The surface this binder covers is mostly β-strand, with a few loop residues at its margins, and it mixes nonpolar side chains with polar and charged ones. It belongs to a DUF2505 domain-containing protein from Kineosporia.

Target sequence: MSAQFELGWVYGVSPVVMFRTMTRLEHITEKARHLGYEDFRVLELRERAGVFRKVTERQASEIMPARRFFGGKSMMTEAHFWEQPAWNGGRVGAYKVELHSAPQVEIVGQVALEPTGTVGTRLRCAVQLETHGRFGRKGGPEVAESLRVRMEEEHLFRLQWLERQVPYGM

The binder is a 79-residue minibinder that lays two helices against those strands.

Starting sequence: DPARRKEHRRLIREAREFVDLLFKVGDQIAVVDDALQRNRNVDLALAARLQAELDRLRGIARYYVRRAQDALNRARALG

Computed backbone of the complex, before any changes:
């Protein structure tokens, strides 16, 4: 069983500013609080020689109703690897999600920040999901839809965050 | 179509494998970068070699990102 989706959003800041915003600990932490992520932890948030790694962990209960399938807490890990920026400030990266109680669910994707217009950025995310067995019969589409919805909510938070950034205090 | 579904699974596995390799090369980048910072103003010849190794590793990371993207793009075209 497979599922996939693509999302794209535009923000009124440069790719460098957008990337800095998305990778600030304060932003990541406030996003998690705003969306109600449970047991949220930042496992890695590190830039080395231009490449960037972001790894977070949280309960998967909103992404999949783990109690129905696994009888308890289920954690998930989201991981991003971003290449060094291109000459125009754009960045591309890879994405994966590990569902700790459901290793039969394989989630992988690609992410990109692309300059658009004079001062803006397009954030693109394309996600692919493969599932197997009993979980895959109904669980796969539910996981994909839940993840897609959460990503849209993260976008709305990013818009609100950027709107709160006055010209003097970014 | 069973053949299409089998190919889709193979492509997702391939993409995941390249993403896992990305994190491994990221670890190597960190080690080399640490060594470079320790030697930058101490041993210029070694620093130059470490910079070259770092550039090589970043190229490998770029290759892995592109391979993962290619696999995902091909999977999307099947779906």
């Amino acid at each position: 069983m497979s599922a996939q989706f693509e999302l794209g959003w535009v923000y009124g800041v440069s790719p460098v500013v957008m990337f800095r915003t998305m990778t600030r600990l304060e932003h990541i932490t406030e996003k998690a609080r705003h969306l109600g992520y449970e047991d949220f932890r930042v496992l890695e948030l590190r830039e080395r020689a231009g490449v960037f790694r972001k790894v977070t962990e949280r309960q998967a209960s909103e992404i999949m109703p783990a109690r129905r399938f696994f009888g308890g807490k289920s954690m998930m890990t989201e991981a991003h690897f971003w290449e060094q920026p291109a000459w125009n400030g754009g960045r591309v990266g890879a994405y994966k999600v590990e569902l700790h109680s459901a290793p039969q669910v394989e989630i992988v994707g690609q992410v990109a920040l692309e300059p658009t217009g004079t001062v803006g950025t397009r954030l693109r995310c394309a996600v692919q999901l493969e599932t197997h067995g009993r979980f895959g019969r109904k669980g796969g589409p539910e996981v994909a839809e839940s993840l897609r919805v959460r990503m849209e909510e993260e976008h709305l938070f990013r818009l609100q965050w950027l709107e709160r950034q006055v010209p003097y205090g970014m | 179509d069973p053949a299409r579904r089998k190919e889709h699974r193979r492509l997702i596995r391939e993409a995941r494998e390249f993403v896992d390799l990305l994190f491994k090369v990221g670890d190597q980048i960190a080690v080399v970068d640490d060594a470079l910072q320790r030697n930058r103003n101490v041993d210029l010849a070694l620093a130059a070699r470490l910079q070259a190794e770092l550039d090589r590793l970043r190229g490998i990371a770029r290759y892995y990102v592109r391979r993962a993207q290619d696999a995902l793009n091909r999977a999307r075209a099947l779906g």

All structures here are predicted, and every change in binding comes from a computational assessment of them, not from measurement.

The first trial evaluates H8Y with V65K, and the result is predicted to bind far more loosely than the starting design. Originally, binder His8 on helix 1 hydrogen-bonds to target Gln128 and Glu130, while binder Val65 on helix 2 rests against target Glu83. The variant cannot be placed reliably on the target, so no new contacts explain the loss.

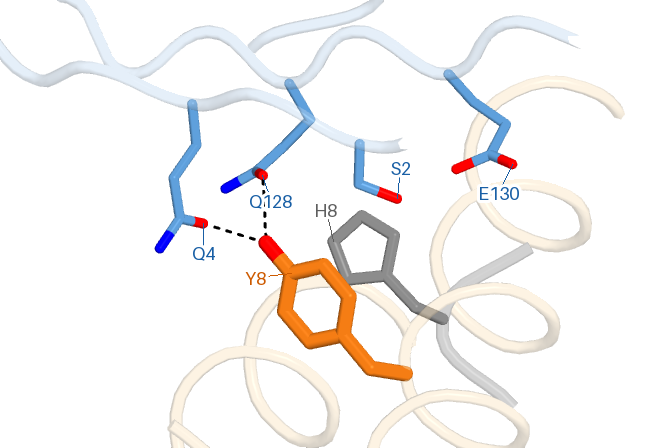
H8Y near target Gln128 and Glu130, with the old side chain gray, the new one orange and target residues blue. The close-ups each come from a single predicted structure, whose polar contacts are dashed; the text counts only contacts that most of the models share.

With I29V and A75V, modelled affinity seems lower than at the start. Shortened to valine, binder residue 29 keeps target Arg48 but loses Val51, and binder Val75 only grazes target Gln4 and Gln128. Packing is plausibly given up for little return, and the starting design stays.

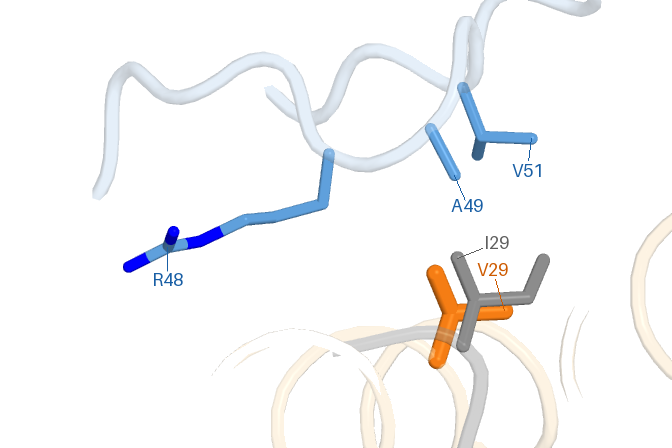
I29V beside target Arg48, Ala49 and Val51.

Given V65F, affinity is expected to increase. Where the binder's valine meets only target Glu83, phenylalanine also reaches Val92, Gly93 and Ala94. Glycine and alanine leave a strand's surface exposed, which probably suits a broad, flat ring. This variant becomes the best design so far, and Phe65 is carried forward.

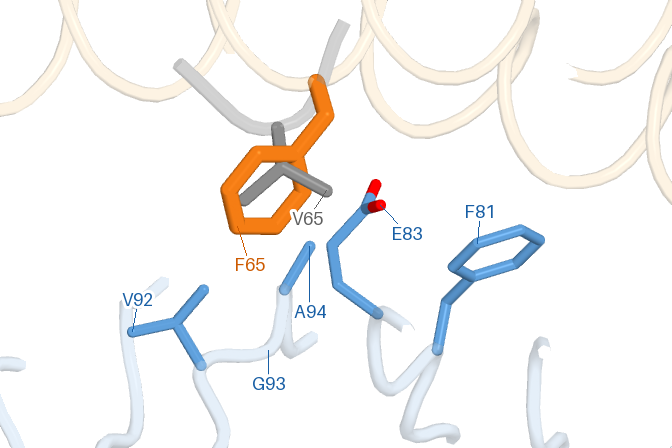
V65F among target Glu83, Val92, Gly93 and Ala94.

For I12E, predicted affinity is severely compromised relative to that design. Binder Ile12 lies against target Val108, Gln128 and Glu130. Glutamate retains only Gln128, and the hydrogen bonds from binder His8 disappear. A likely cause is that a negative charge fits poorly between a nonpolar valine and another glutamate.

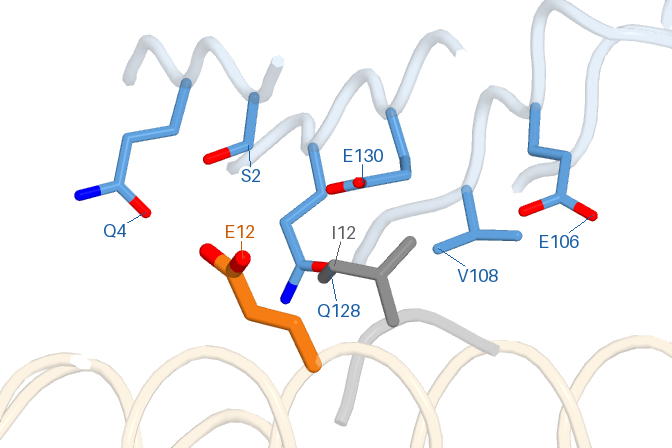
I12E near target Val108, Gln128 and Glu130.

Next under evaluation are F23Y and N73S, which give a much looser predicted binder than the best design so far. Binder Tyr23 keeps most of the ring's neighbors and hydrogen-bonds to the backbone of target His80, while binder Ser73 loses asparagine's hydrogen bond to target Gln110. A new hydrogen bond evidently guarantees no gain, though the blame cannot be divided between these mutations.

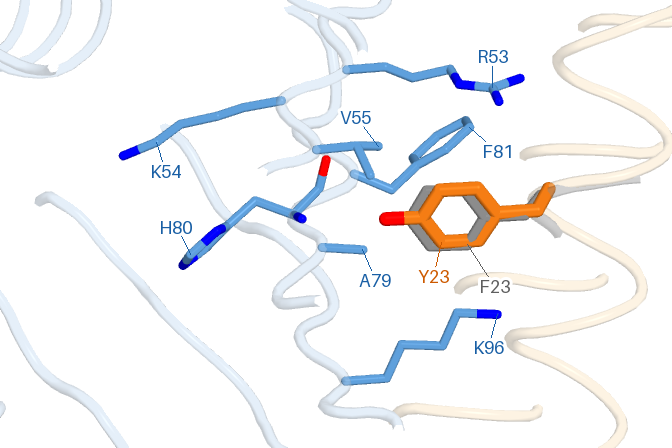
F23Y among target Arg53, Ala79, His80, Phe81 and Lys96.

The R16Y variant's computed affinity appears lower than that of the best design so far. Binder Arg16 forms a salt bridge with target Glu98 and hydrogen-bonds to the backbone of Val97 and Ile107. Tyrosine instead leans on target Lys96, Glu106 and Ile107. It removes a positive charge close to Lys96, but the exchange as a whole seems unfavorable for this side chain.

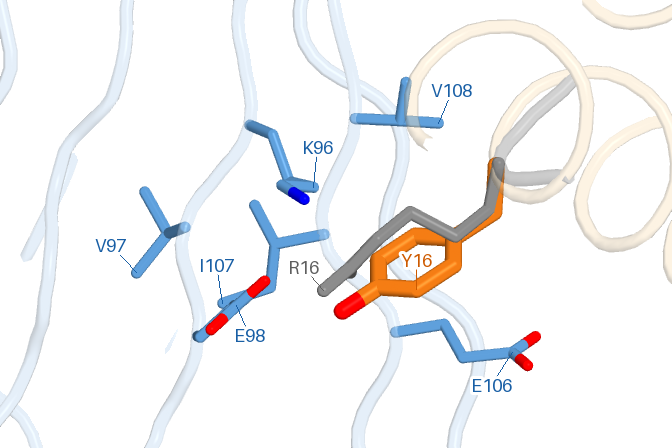
R16Y near target Lys96, Glu98, Glu106 and Ile107.

With D27E and D34E, affinity is expected to stay about where it is. Binder residue 27 loses its salt bridge to target Arg53, while binder Glu34 gains salt bridges to target Arg46 and Arg48. The effects may cancel, and neither mutation is kept.

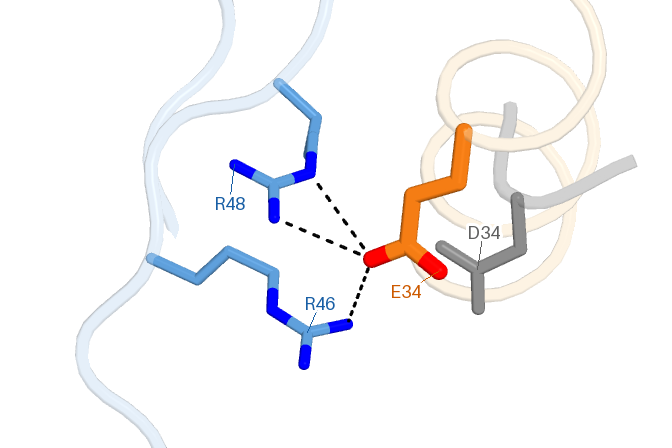
D34E beside target Arg46 and Arg48.

The prediction for R13Y with F65K is badly compromised affinity. The mutations remove binder Arg13, which pairs with target Glu106 and hydrogen-bonds to His132, along with the binder's Phe65 ring. No trustworthy bound arrangement emerges. Both variants with lysine at position 65 behave this way, which casts suspicion on it, although each carries another mutation.

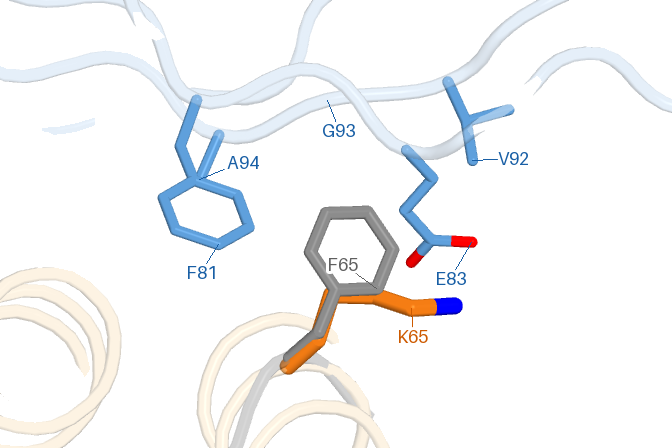
F65K near target Glu83, Val92, Gly93 and Ala94.

Evaluating H8T with A61S yields a binder predicted to be about as tight as the best design so far. Binder Thr8 gives up the hydrogen bonds to target Gln128 and Glu130, and binder residue 61 remains at the fringe of target Phe81 and Glu83. The histidine's bonds therefore look dispensable in this setting. The pair is not retained.

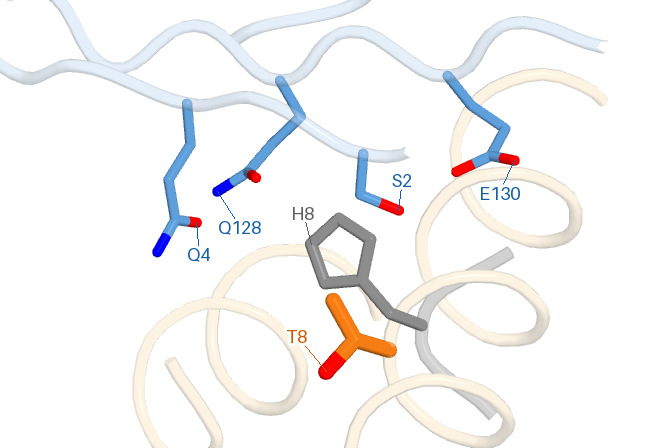
H8T near target Ser2, Gln128 and Glu130.

For I12L with L22E, modelled affinity seems much the same, so the best design so far stands. Binder Leu12 contacts target Gln4 and Gln128, and binder Glu22 lies against target Phe81 and Ala94, near the like charge of Glu83. The binder shifts, and its Arg16 finds a salt bridge with target Glu130 that may offset the repulsion.

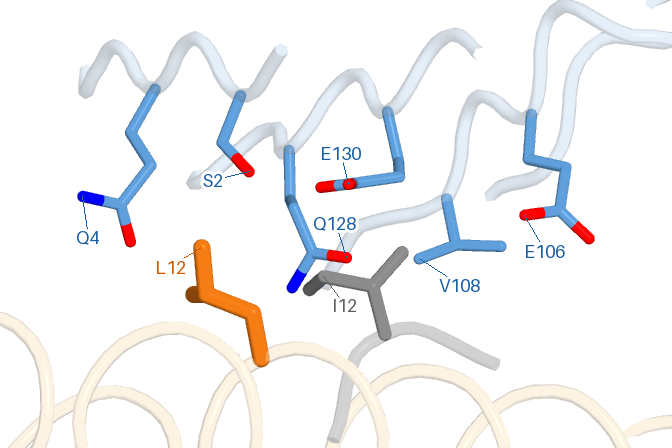
I12L among target Gln4, Val108, Gln128 and Glu130.

In the event of L22N with A75Q, predicted affinity falls sharply. Binder Asn22 scarcely reaches target Phe81, against which leucine sits. Binder Gln75 gains a hydrogen bond to target Gln4, but the binder moves, and its His8 and Arg13 lose polar contacts. Lost packing against Phe81 may matter, since the tolerated glutamate preserves it, but neither mutation is tested alone.

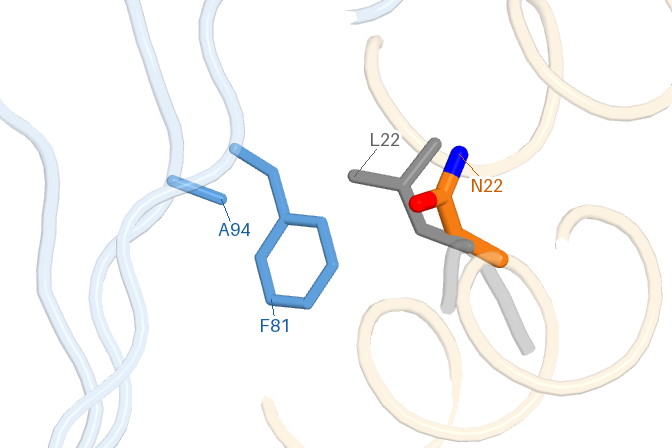
L22N beside target Phe81 and Ala94.

Computed affinity for D33N is essentially unaltered. The binder's aspartate only brushes target Arg48, and asparagine settles against it. With no salt bridge to break, removing the charge apparently costs little. The mutation is not carried forward.

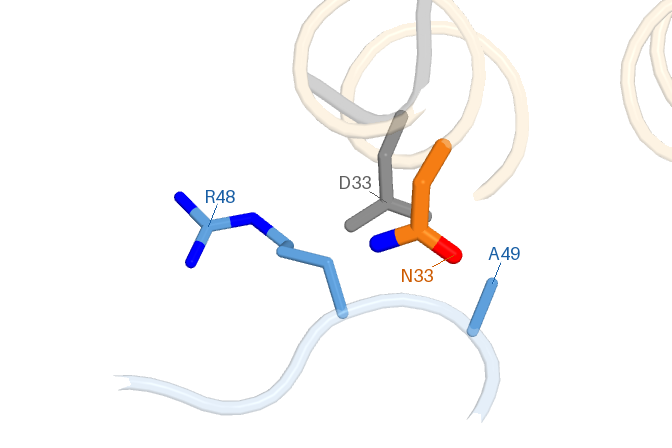
D33N beside target Arg48 and Ala49.

The next trial evaluates R16F with F23H, and the result is predicted to bind about as tightly as the best design so far, which stays. Binder Phe16 trades arginine's polar bonds for packing on target Lys96, Glu106 and Ile107. Binder His23 hydrogen-bonds to target Arg53 and still touches Ala79 and Phe81. Tyrosine at position 16 has the same partners yet fares worse, so either histidine compensates or the two rings differ in a way the contacts do not reveal.

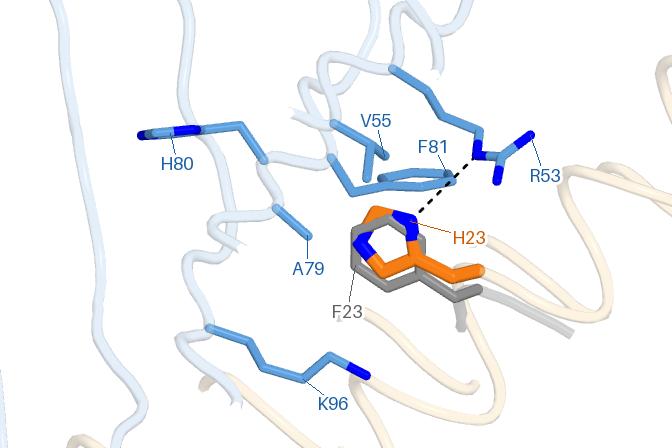
F23H among target Arg53, Ala79 and Phe81.

Seemingly, R13K also has about the same predicted affinity. The binder's lysine loses arginine's salt bridge to target Glu106 and its hydrogen bond to His132. Because this mutation comes alone, it suggests that those bonds contribute little. Arginine is kept.

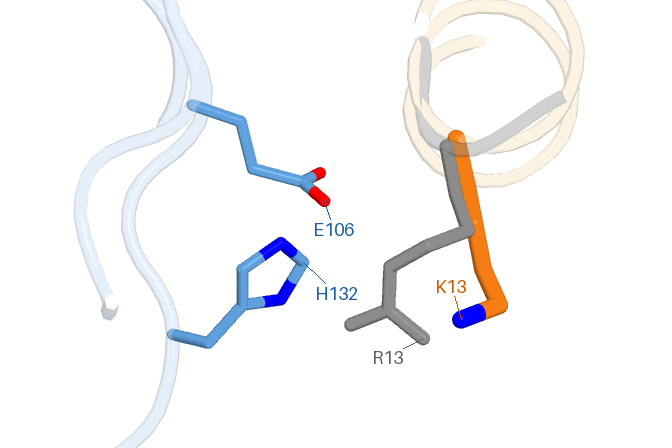
R13K near target Glu106 and His132.

With R9M and F65W, affinity is expected to decrease greatly. Binder Met9 hardly meets target Glu130, where arginine rests. Binder Trp65 keeps target Val92 and Gly93 and reaches Gln110, but leaves Glu83 and Ala94, while binder His8 and Arg13 lose polar contacts. The larger ring may fit poorly, though methionine could share responsibility.

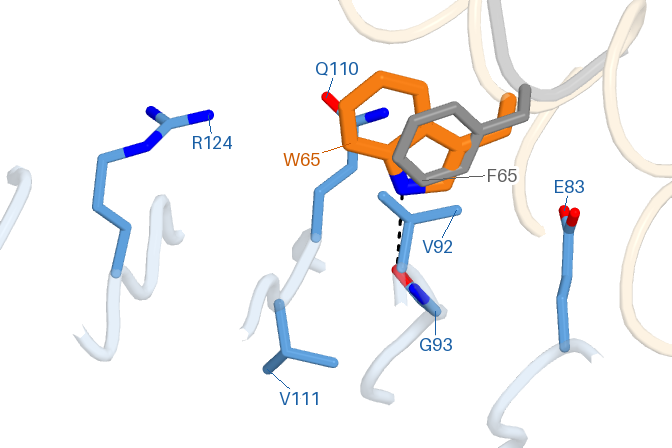
F65W near target Glu83, Val92, Gly93 and Gln110, with the old binder laid onto the new pose.

For F23H with L72F, predicted affinity is improved. Binder His23 makes a smaller footprint than phenylalanine, touching target Arg53 and Ala79. On helix 2, binder Phe72 keeps leucine's contacts with target Val108, Gly109, Gln110 and Gln128, extends to Ala126 and Val127, and adds a backbone hydrogen bond with Gln128. Wider coverage of the strands is a plausible explanation, but L72F is not tested in isolation. Both mutations join V65F in the best design so far.

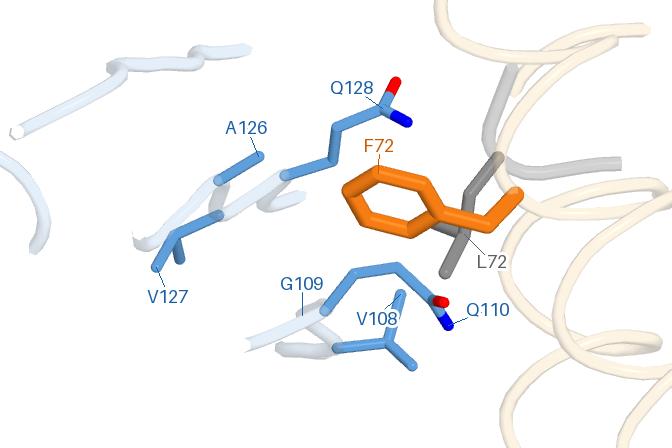
L72F among target Val108, Gly109, Gln110, Ala126, Val127 and Gln128.

When I12T and Q69A are evaluated on this new background, modelled binding is about as tight. Binder Thr12 loses target Glu106 and Val108 but stays against Glu130 and hydrogen-bonds to Gln128. Binder Ala69 largely withdraws from target Gln110. Position 12 thus seems to tolerate a neutral polar group, though neither mutation is adopted.

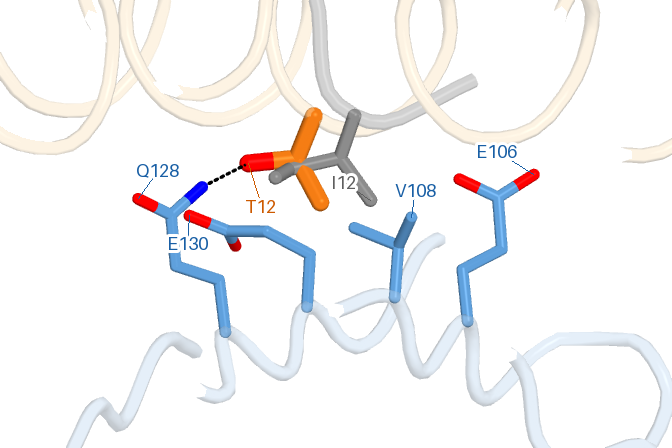
I12T near target Glu106, Val108, Gln128 and Glu130.

The D20R variant's computed affinity appears level with the best design so far. Binder Asp20 forms a salt bridge with target Lys96 but also sits near the negative Glu98. Arginine makes only glancing contact with Lys96, so an attraction and a repulsion probably vanish together. Aspartate stays.

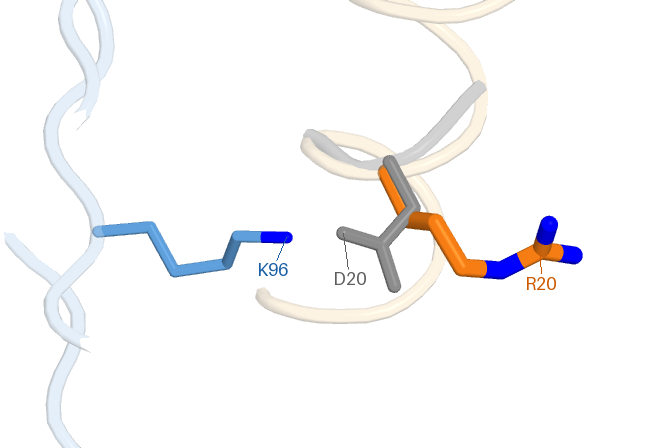
D20R beside target Lys96.

The best design overall carries F23H, V65F and L72F. It is predicted to bind better than the start, and its interface is modelled with confidence.

Final sequence: DPARRKEHRRLIREAREFVDLLHKVGDQIAVVDDALQRNRNVDLALAARLQAELDRLRGIARYYFRRAQDAFNRARALG

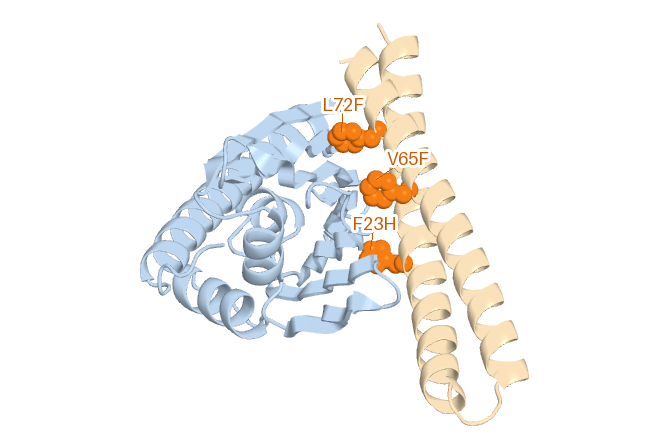
The final complex, with the target pale blue, the binder pale orange and the side chains from F23H, V65F and L72F as orange spheres.

The predictions favor a binder whose second helix lays flat rings over the target's small strand residues. The clearest case is binder Phe65 over target Val92, Gly93 and Ala94. Binder Phe72, near target Gly109 and Ala126, is favored together with binder His23. On helix 1, the predictions favor an uncharged residue at position 12, a side chain at 22 long enough to reach target Phe81, and arginine over tyrosine at 16. The salt bridges from binder positions 13 and 20 appear expendable.

The predictions argue against glutamate at binder position 12 and, less certainly because these mutations come in pairs, against lysine or tryptophan at 65, asparagine at 22, tyrosine at 23 and valine at 29.